# Nanobody substitutions against a Streptomyces response regulator

Target, a Streptomyces response regulator or one domain of it: MTAPLVPPAVPGGPLRVLICDDNTMLRTALGDVIEAQPDLVLAGSAADAAEAIRLATVERPHVVVLDVRFPGGGPYTAEQILRAVPGARVLAFSAYGDQGPRSEMAAVGVAGYLVKGITNAQLLAEVRALGAQAFRAT

Starting nanobody: DVQLQESGGGLVQAGGSLRLSCAASGSVSRFLVMGWWRQAPGKEREFVARINRRGKILLADSVKGRFTISIDSAENTLALQMNRLKPEDTAVYYCFAVTPPYYWGQGTQVTVSS

Modelled complex:
């Protein structure tokens, strides 16, 4: 007797998303947007670098949405997360008009860069695109 | 390691009700979400319902008002109460749990006759 067939997986199940932003209202709103999507799940949210690195290590998110002015350093946080979880993809999320850390974020290996104020649809499209690339062999 | 075991499926007439259960075994107090997907013959899997650790529920539009999801955290058991069933609800229903990694049950057949 063979075991029953497992159903064809949704490709790896829902994408796990970590939100990193010290603004409590924005962090909550982004979490709600993520959790409204059946193909996404909120892996956690963090207000500073230490919490973000800890959560990323434990929850192994596909995508980390990371405020570039994050307490503890946006580029530092991204670098530490990518060292701890090389398969993760970091999406930098900057305030409108704040282009200062863009090249520094690129240098540490963030996979995308969006400006706050874009639509939820645009955010979700990028999260999905990056999530599809997460944990691929390179 | 986690095992998920569904129960409660069966044959029911349209308009009827069924209650599915999913028992999770293993030391898993850290599910991000638990929920249900379904697959009808010849169709892609379809999201049905899920609940997160804080009790926030997401339901597919097609089942809102008819299905209720709940979790008994003391027994580590997920339930799906399905009311006013329609022939279109006929499918294999799969329990799932999201941690790093994902866990799926083996599925339970629900058949709704007209």
């Amino acid at each position: 007797m063979t075991a029953p067939l497992v159903p064809p997986a949704v490709p790896g199940g829902p994408l796990r998303v970590l939100i990193c932003d010290d603004n409590t209202m924005l962090r909550t709103a982004l979490g709600d947007v993520i959790e409204a999507q059946p193909d996404l799940v909120l892996a956690g949210s963090a207000a500073d670098a230490a919490e973000a690195i800890r959560l990323a290590t434990v929850e192994r998110p596909h995508v980390v949405v990371l405020d570039v002015r994050f307490p503890g350093g946006g580029p530092y946080t991204a670098e530490q997360i990518l060292r701890a979880v090389p398969g993760a993809r970091v999406l930098a999320f900057s305030a409108y008009g704040d282009q200062g850390p863009r090249s520094e974020m690129a240098a540490v290996g963030v996979a995308g860069y969006l400006v706050k104020g874009i639509t939820n649809a645009q955010l979700l499209a990028e999260v999905r695109a990056l999530g599809a690339q997460a944990f691929r062999a390179t | 390691d986690v095992q998920l075991q569904e129960s409660g499926g069966g044959l029911v007439q349209a308009g009827g009700s069924l209650r599915l259960s999913c028992a999770a075994s293993g030391s898993v107090s850290r599910f991000l979400v638990m929920g249900w997907w379904r697959q009808a013959p010849g169709k892609e899997r379809e999201f049905v319902a899920r609940i997160n650790r804080r009790g926030k529920i997401l339901l597919a539009d097609s089942v809102k008002g008819r299905f209720t999801i709940s979790i008994d955290s003391a027994e580590n058991t997920l339930a799906l109460q399905m009311n006013r069933l329609k022939p279109e609800d006929t499918a294999v229903y799969y329990c799932f749990a999201v941690t790093p990694p994902y866990y799926w049950g083996q599925g339970t057949q629900v058949t709704v006759s007209s």

Numbering is sequential along each chain, with no antibody scheme applied. The target site spans a helix carrying Asp32 and Glu35, the loop at Pro38, strands carrying Arg16 and Val41, the Gly12–Pro14 loop and the region around Glu59. The nanobody's CDR2 faces the acidic helix and the Pro38 loop, CDR1 lies over Val41, and CDR3 reaches Pro14 and Arg16.

All structures and binding effects here are computed, and none is measured. Each mutant is compared with its parent, the best design so far. Substitutions are always in the binder.

## Arg30Thr + Leu58Pro

Binder Arg30 in CDR1 has no consistent target contact, while Leu58 in CDR2 rests against target Ala36 and Pro38. The pair is computed to bind far more weakly and is dropped. The mutant has no reliable pose. Proline may shorten the hydrophobic contact and strain the backbone, though its effect is not isolated.

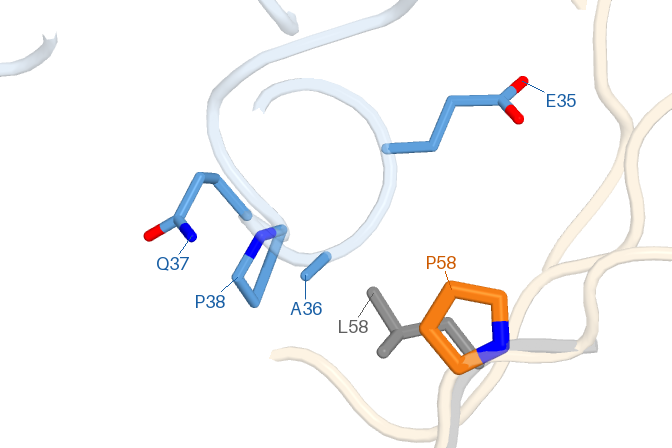
Leu58Pro laid onto the parent's pose near target Ala36 and Pro38, with the old side chain gray, the new one orange and target residues blue. Throughout, dashed lines are the polar contacts of just the one model drawn; the text goes by what most predictions agree on, which may be fewer bonds.

## Arg50Gln + Asn52Ile

In CDR2, Arg50 hydrogen-bonds to the backbone of target Glu35, Gln37, Pro38 and Leu40, and Asn52 hydrogen-bonds to Glu35. Against the parent, this mutant is predicted to lose heavily on binding and is discarded. Its placement is uncertain. Glutamine lacks arginine's reach and array of donors, and isoleucine's side chain cannot hydrogen-bond, so either could be responsible.

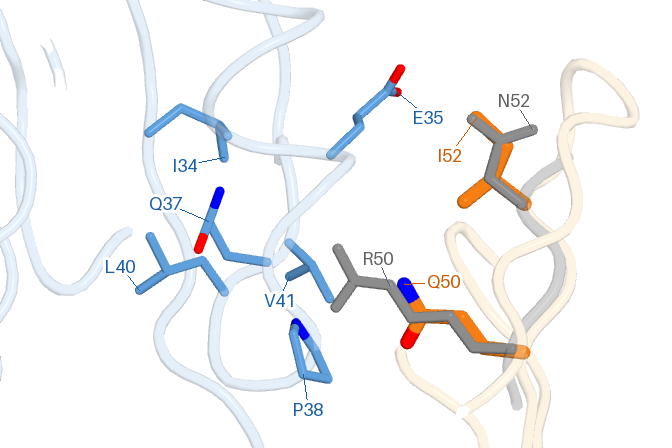
Arg50Gln + Asn52Ile beside target Glu35, Gln37, Pro38 and Leu40.

## Tyr102Arg

Tyr102 in CDR3 lies along target Gly12, Gly13 and Pro14, hydrogen-bonding to that loop's backbone and to His62. The predicted effect is weaker binding, so tyrosine stays. Arg102 still touches the glycines, and binder Trp104 picks up target Val10, but the Pro14 contact and the hydrogen bonds are gone. A flat ring probably suits this exposed backbone better than a flexible, charged chain.

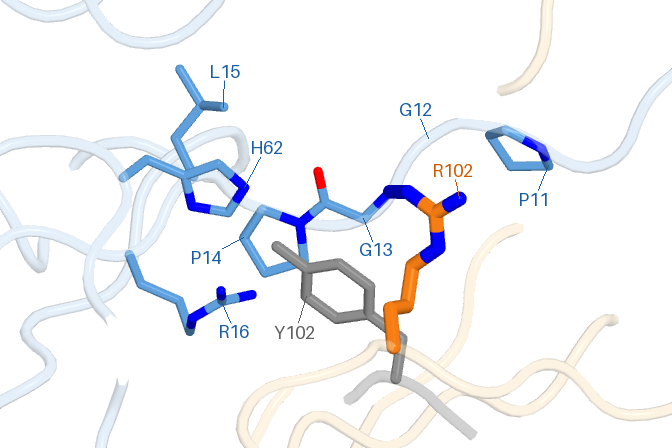
Tyr102Arg beside target Gly12, Gly13, Pro14 and His62.

## Leu32Tyr + Tyr102Gln

Binder Leu32 in CDR1 contacts target Arg16, Val41 and Ala43, while Tyr102 covers the Gly12–Pro14 loop. The predicted verdict is essentially unchanged binding, and the parent stands. Tyr32 keeps leucine's contacts and adds a hydrogen bond to target Glu59, whereas Gln102 touches only Gly13. A gain at one position may offset a loss at the other.

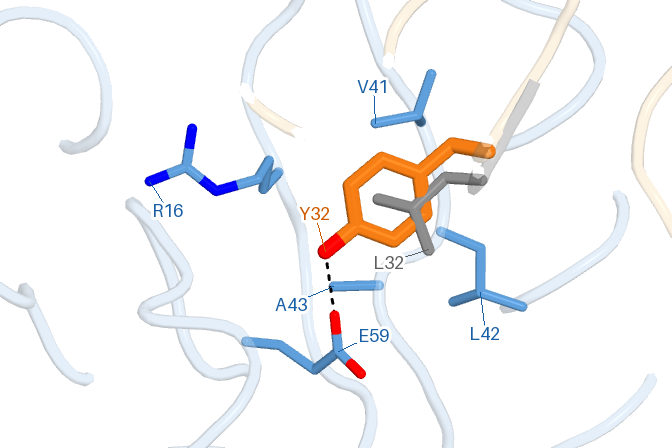
Leu32Tyr beside target Arg16, Val41, Ala43 and Glu59.

## Val98Ser + Tyr102Arg

Both positions are in CDR3, where Val98 sits against target Pro14 and Arg16, and Tyr102 against the adjoining glycines. This mutant is expected to be a poorer binder than the parent and is set aside. No dependable pose emerges. Tyr102Arg alone retains one, which suggests that valine's nonpolar bulk helps seat CDR3.

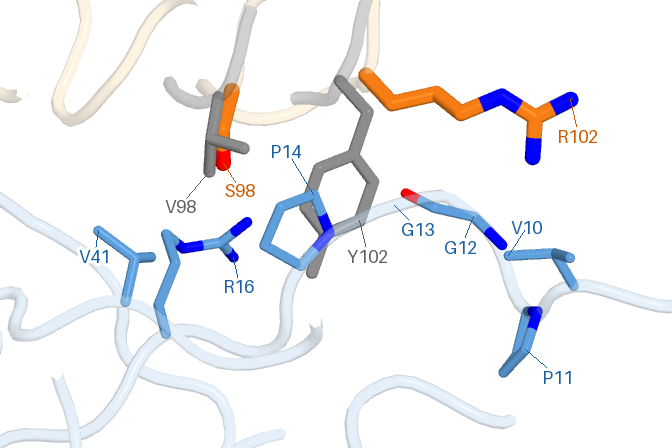
Val98Ser + Tyr102Arg near target Gly13, Pro14 and Arg16.

## Arg50Phe

This substitution replaces only the arginine that hydrogen-bonds to the target backbone between Glu35 and Leu40. Modeling suggests that it greatly loosens binding, so Arg50 is retained. The mutant cannot be placed with confidence. Phenylalanine offers bulk but no donors for backbone carbonyls, and the loss of this polar anchor could also explain the earlier Arg50Gln mutant.

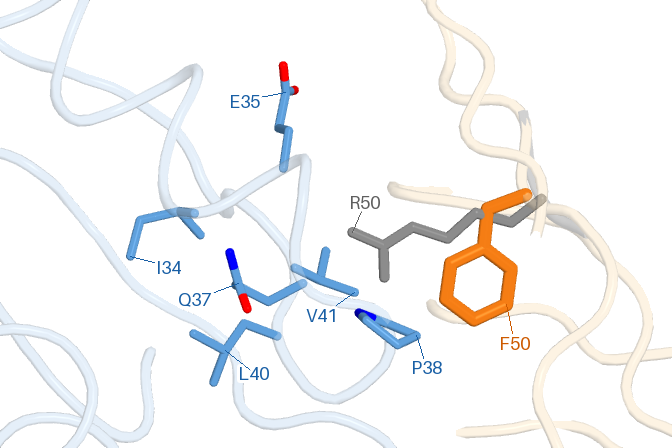
Arg50Phe beside target Glu35, Gln37, Pro38 and Leu40.

## Thr99Ser + Pro101Arg

In CDR3, Thr99 only grazes target Arg16, and Pro101 makes no lasting contact. The computed result is tighter binding, and this mutant becomes the parent. Neither new residue holds a steady contact, but binder Phe96 now meets target Pro14. The loop may settle differently, although the contacts do not show which substitution matters.

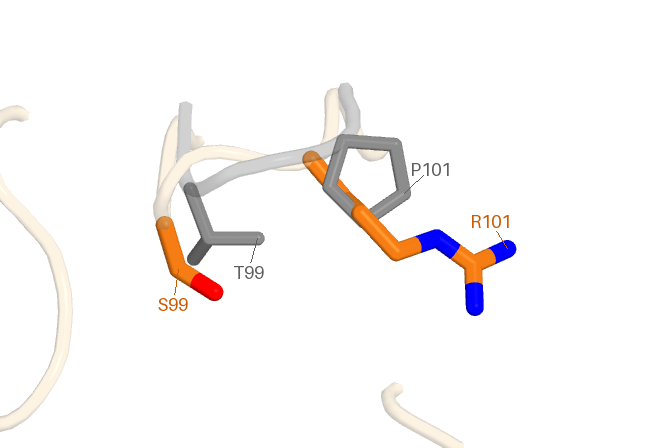
Thr99Ser + Pro101Arg, with no target residue close enough to be drawn.

## Leu32His + Lys56Glu

In this parent, binder Leu32 touches target Ala43, and Lys56 in CDR2 forms a salt bridge with target Asp32. The mutant is predicted to lose on binding by a wide margin and is not kept. Its pose is unresolved. Glutamate would turn an attraction to the acidic helix into a repulsion, a plausible cause, though histidine may also contribute.

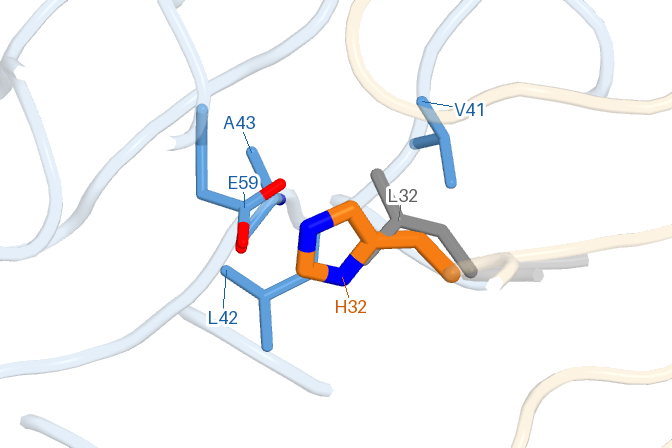
Leu32His near target Val41, Ala43 and Glu59.

## Pro100Ser

Pro100 in CDR3 touches target Arg16 and Glu59, and its backbone hydrogen-bonds to Arg16. The expected effect is stronger binding, and the substitution is carried forward. Ser100 preserves the backbone bond and lies against target Glu59 and Arg60, while binder Tyr102 gives up a hydrogen bond to Arg16. Removing the proline ring may let the loop fit this edge of the site more comfortably.

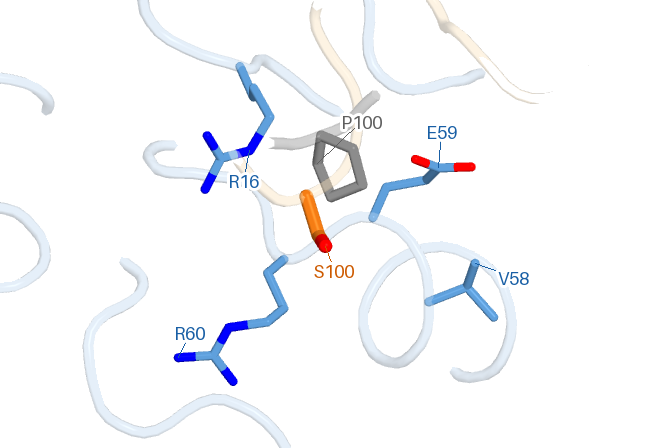
Pro100Ser beside target Arg16, Glu59 and Arg60.

## Leu58Ile + Tyr102Val

Binder Leu58 covers target Ala36 and Pro38, while Tyr102 lies on Gly13 and Pro14 and hydrogen-bonds to the Pro14 backbone. The predicted verdict is sharply reduced binding, leaving the parent in place. There is no trustworthy pose. Valine lacks tyrosine's ring and hydroxyl, and isoleucine branches closer to the backbone than leucine, so both patches may fit less well.

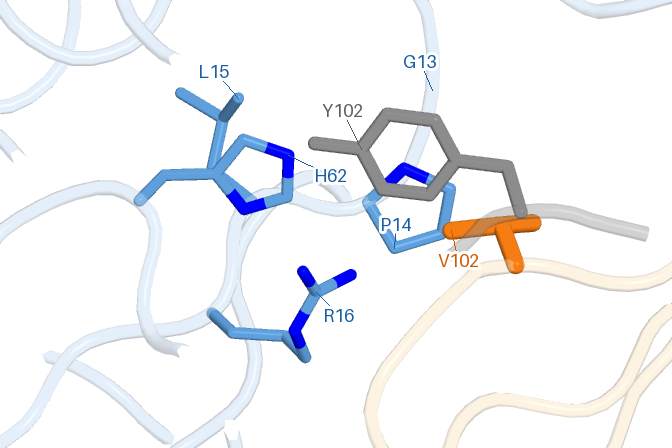
Tyr102Val near target Gly13, Pro14 and Arg16.

## Phe96Val + Ser99Asp

In CDR3, Phe96 contacts target Pro14, and Ser99 brushes Arg16 and Glu59. This mutant is predicted to be a much poorer binder than the parent and goes no further. Val96 falls away from the target, and Asp99 remains marginal. Binder Tyr102 gains contact with target His62, but Leu32 loses target Arg16, and Arg50 loses its bond to the Pro38 backbone. Lost aromatic packing or a negative charge near Glu59 could be the cause.

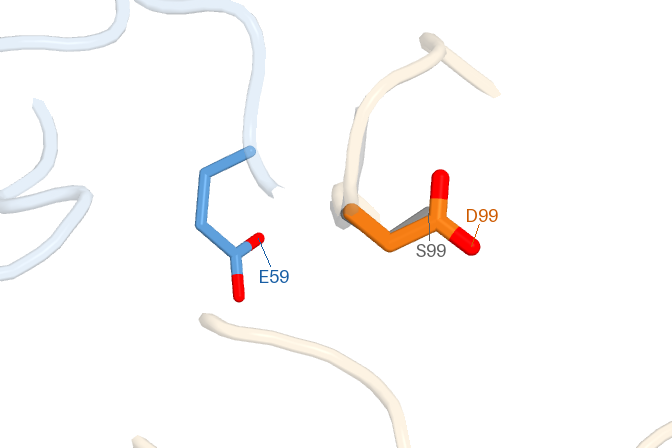
Ser99Asp near target Glu59.

## Lys56Ile + Leu58Val

Binder Lys56 pairs with target Asp32, and Leu58 sits on Ala36 and Pro38. Modeling suggests much looser binding, and neither substitution is adopted. The mutant finds no convincing pose. Removing the positive charge and shortening the nonpolar side chain could each weaken CDR2's hold on the helix.

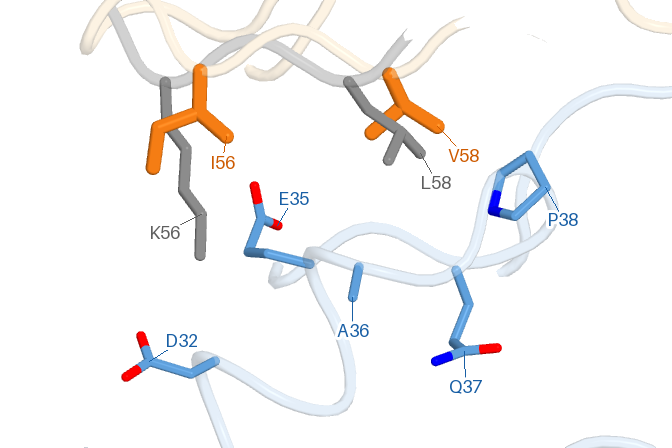
Lys56Ile + Leu58Val near target Asp32, Ala36 and Pro38.

## Val33Ala + Lys56Arg

Binder Val33 in CDR1 contacts target Val41, and Lys56 makes the salt bridge to target Asp32. The pair is computed to bind more tightly and becomes the parent. Ala33 scarcely reaches Val41, which binder Val98 now touches. Arg56 keeps the salt bridge, hydrogen-bonds to the Asp32 backbone and lies against Glu35. Target Glu35 also gains a salt bridge with binder Arg50 and packing from Asn52. Arginine's broad charged group plausibly suits this helix, though alanine may share the credit.

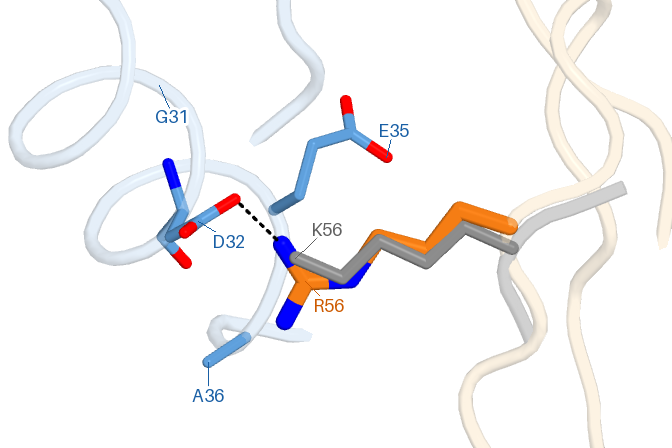
Lys56Arg beside target Gly31, Asp32 and Glu35.

## Arg53Pro + Tyr102Lys

Arg53 in CDR2 forms a salt bridge with target Glu59 in this parent, and Tyr102 lies along Gly12–Pro14 with backbone hydrogen bonds. The mutant is expected to lose badly on binding, so the parent remains. Pro53 makes no stable contact. Lys102 keeps the glycines and hydrogen-bonds to Gly12, but loses Pro14 and brings positive charge near target Arg16. Binder Leu32 also loses Glu59, while Arg50's salt bridge and Asn52's packing with Glu35 disappear. Both substitutions probably hurt.

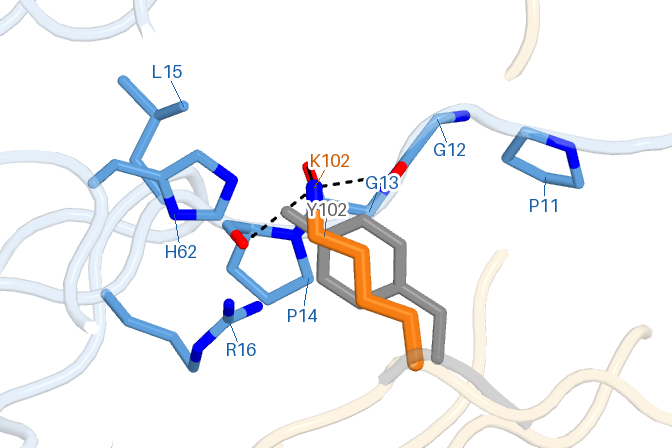
Tyr102Lys beside target Gly12, Gly13, Pro14 and Arg16.

## Met34Ile + Asn52Ser

Binder Met34 in CDR1 has no steady contact, while Asn52 touches and hydrogen-bonds to target Glu35. The predicted effect is stronger binding, and both substitutions are kept. Binder Ile34 stays off the interface, and Ser52 retains the hydrogen bond. Binder Arg54 now rests on target Gly31 and forms salt bridges with Asp32 and Glu35, although Arg50 loses its Glu35 salt bridge and Leu32 its Val41 contact. The smaller serine may make room for Arg54, but an indirect effect of isoleucine remains possible.

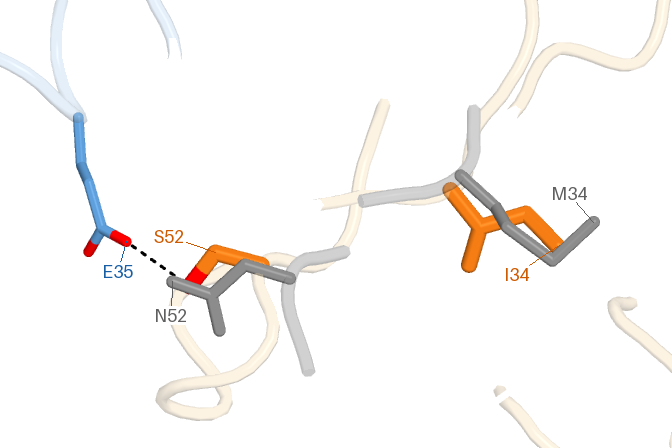
Met34Ile + Asn52Ser, with target Glu35 drawn.

## The resulting design

The best design overall carries Val33Ala + Met34Ile + Asn52Ser + Lys56Arg + Thr99Ser + Pro100Ser + Pro101Arg. It is predicted to bind far better than the starting nanobody, with a confidently modeled interface.

Final sequence: DVQLQESGGGLVQAGGSLRLSCAASGSVSRFLAIGWWRQAPGKEREFVARISRRGRILLADSVKGRFTISIDSAENTLALQMNRLKPEDTAVYYCFAVSSRYYWGQGTQVTVSS

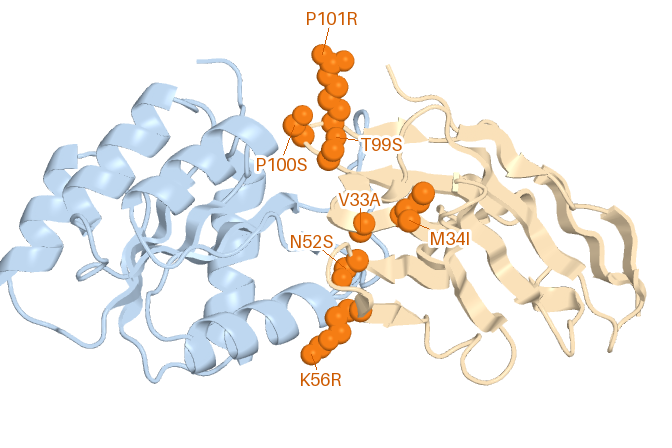
The whole final complex, with the target pale blue, the binder pale orange and side chains that differ from the start as orange spheres.

## What this target wants

The predictions favor a positively charged CDR2. Binder Arg50 anchors the target backbone from Glu35 to Leu40, Arg54 and Arg56 engage the acidic helix, and Arg53 pairs with Glu59. A small hydrogen-bond donor at binder position 52 suits Glu35.

They also favor nonpolar and aromatic contacts around this core: binder Leu58 and framework Phe47 on target Pro38, Val98 on Arg16 and Val41, and Leu32 near Ala43, where tyrosine may also fit. The target's Gly12–Pro14 loop is best served by binder Tyr102, supported by Phe96 and Trp104. Serines at binder positions 99 and 100 present backbone hydrogen bonds to target Arg16, and serine is preferred to proline at 100.

The clearest things to avoid are replacing binder Arg50 and putting a positive charge at 102. Mutants that remove the positive charge at 53 or 56, replace Leu58, or shrink Phe96 or Val98 also fare worse in the predictions, but those warnings rest on paired substitutions and are less certain.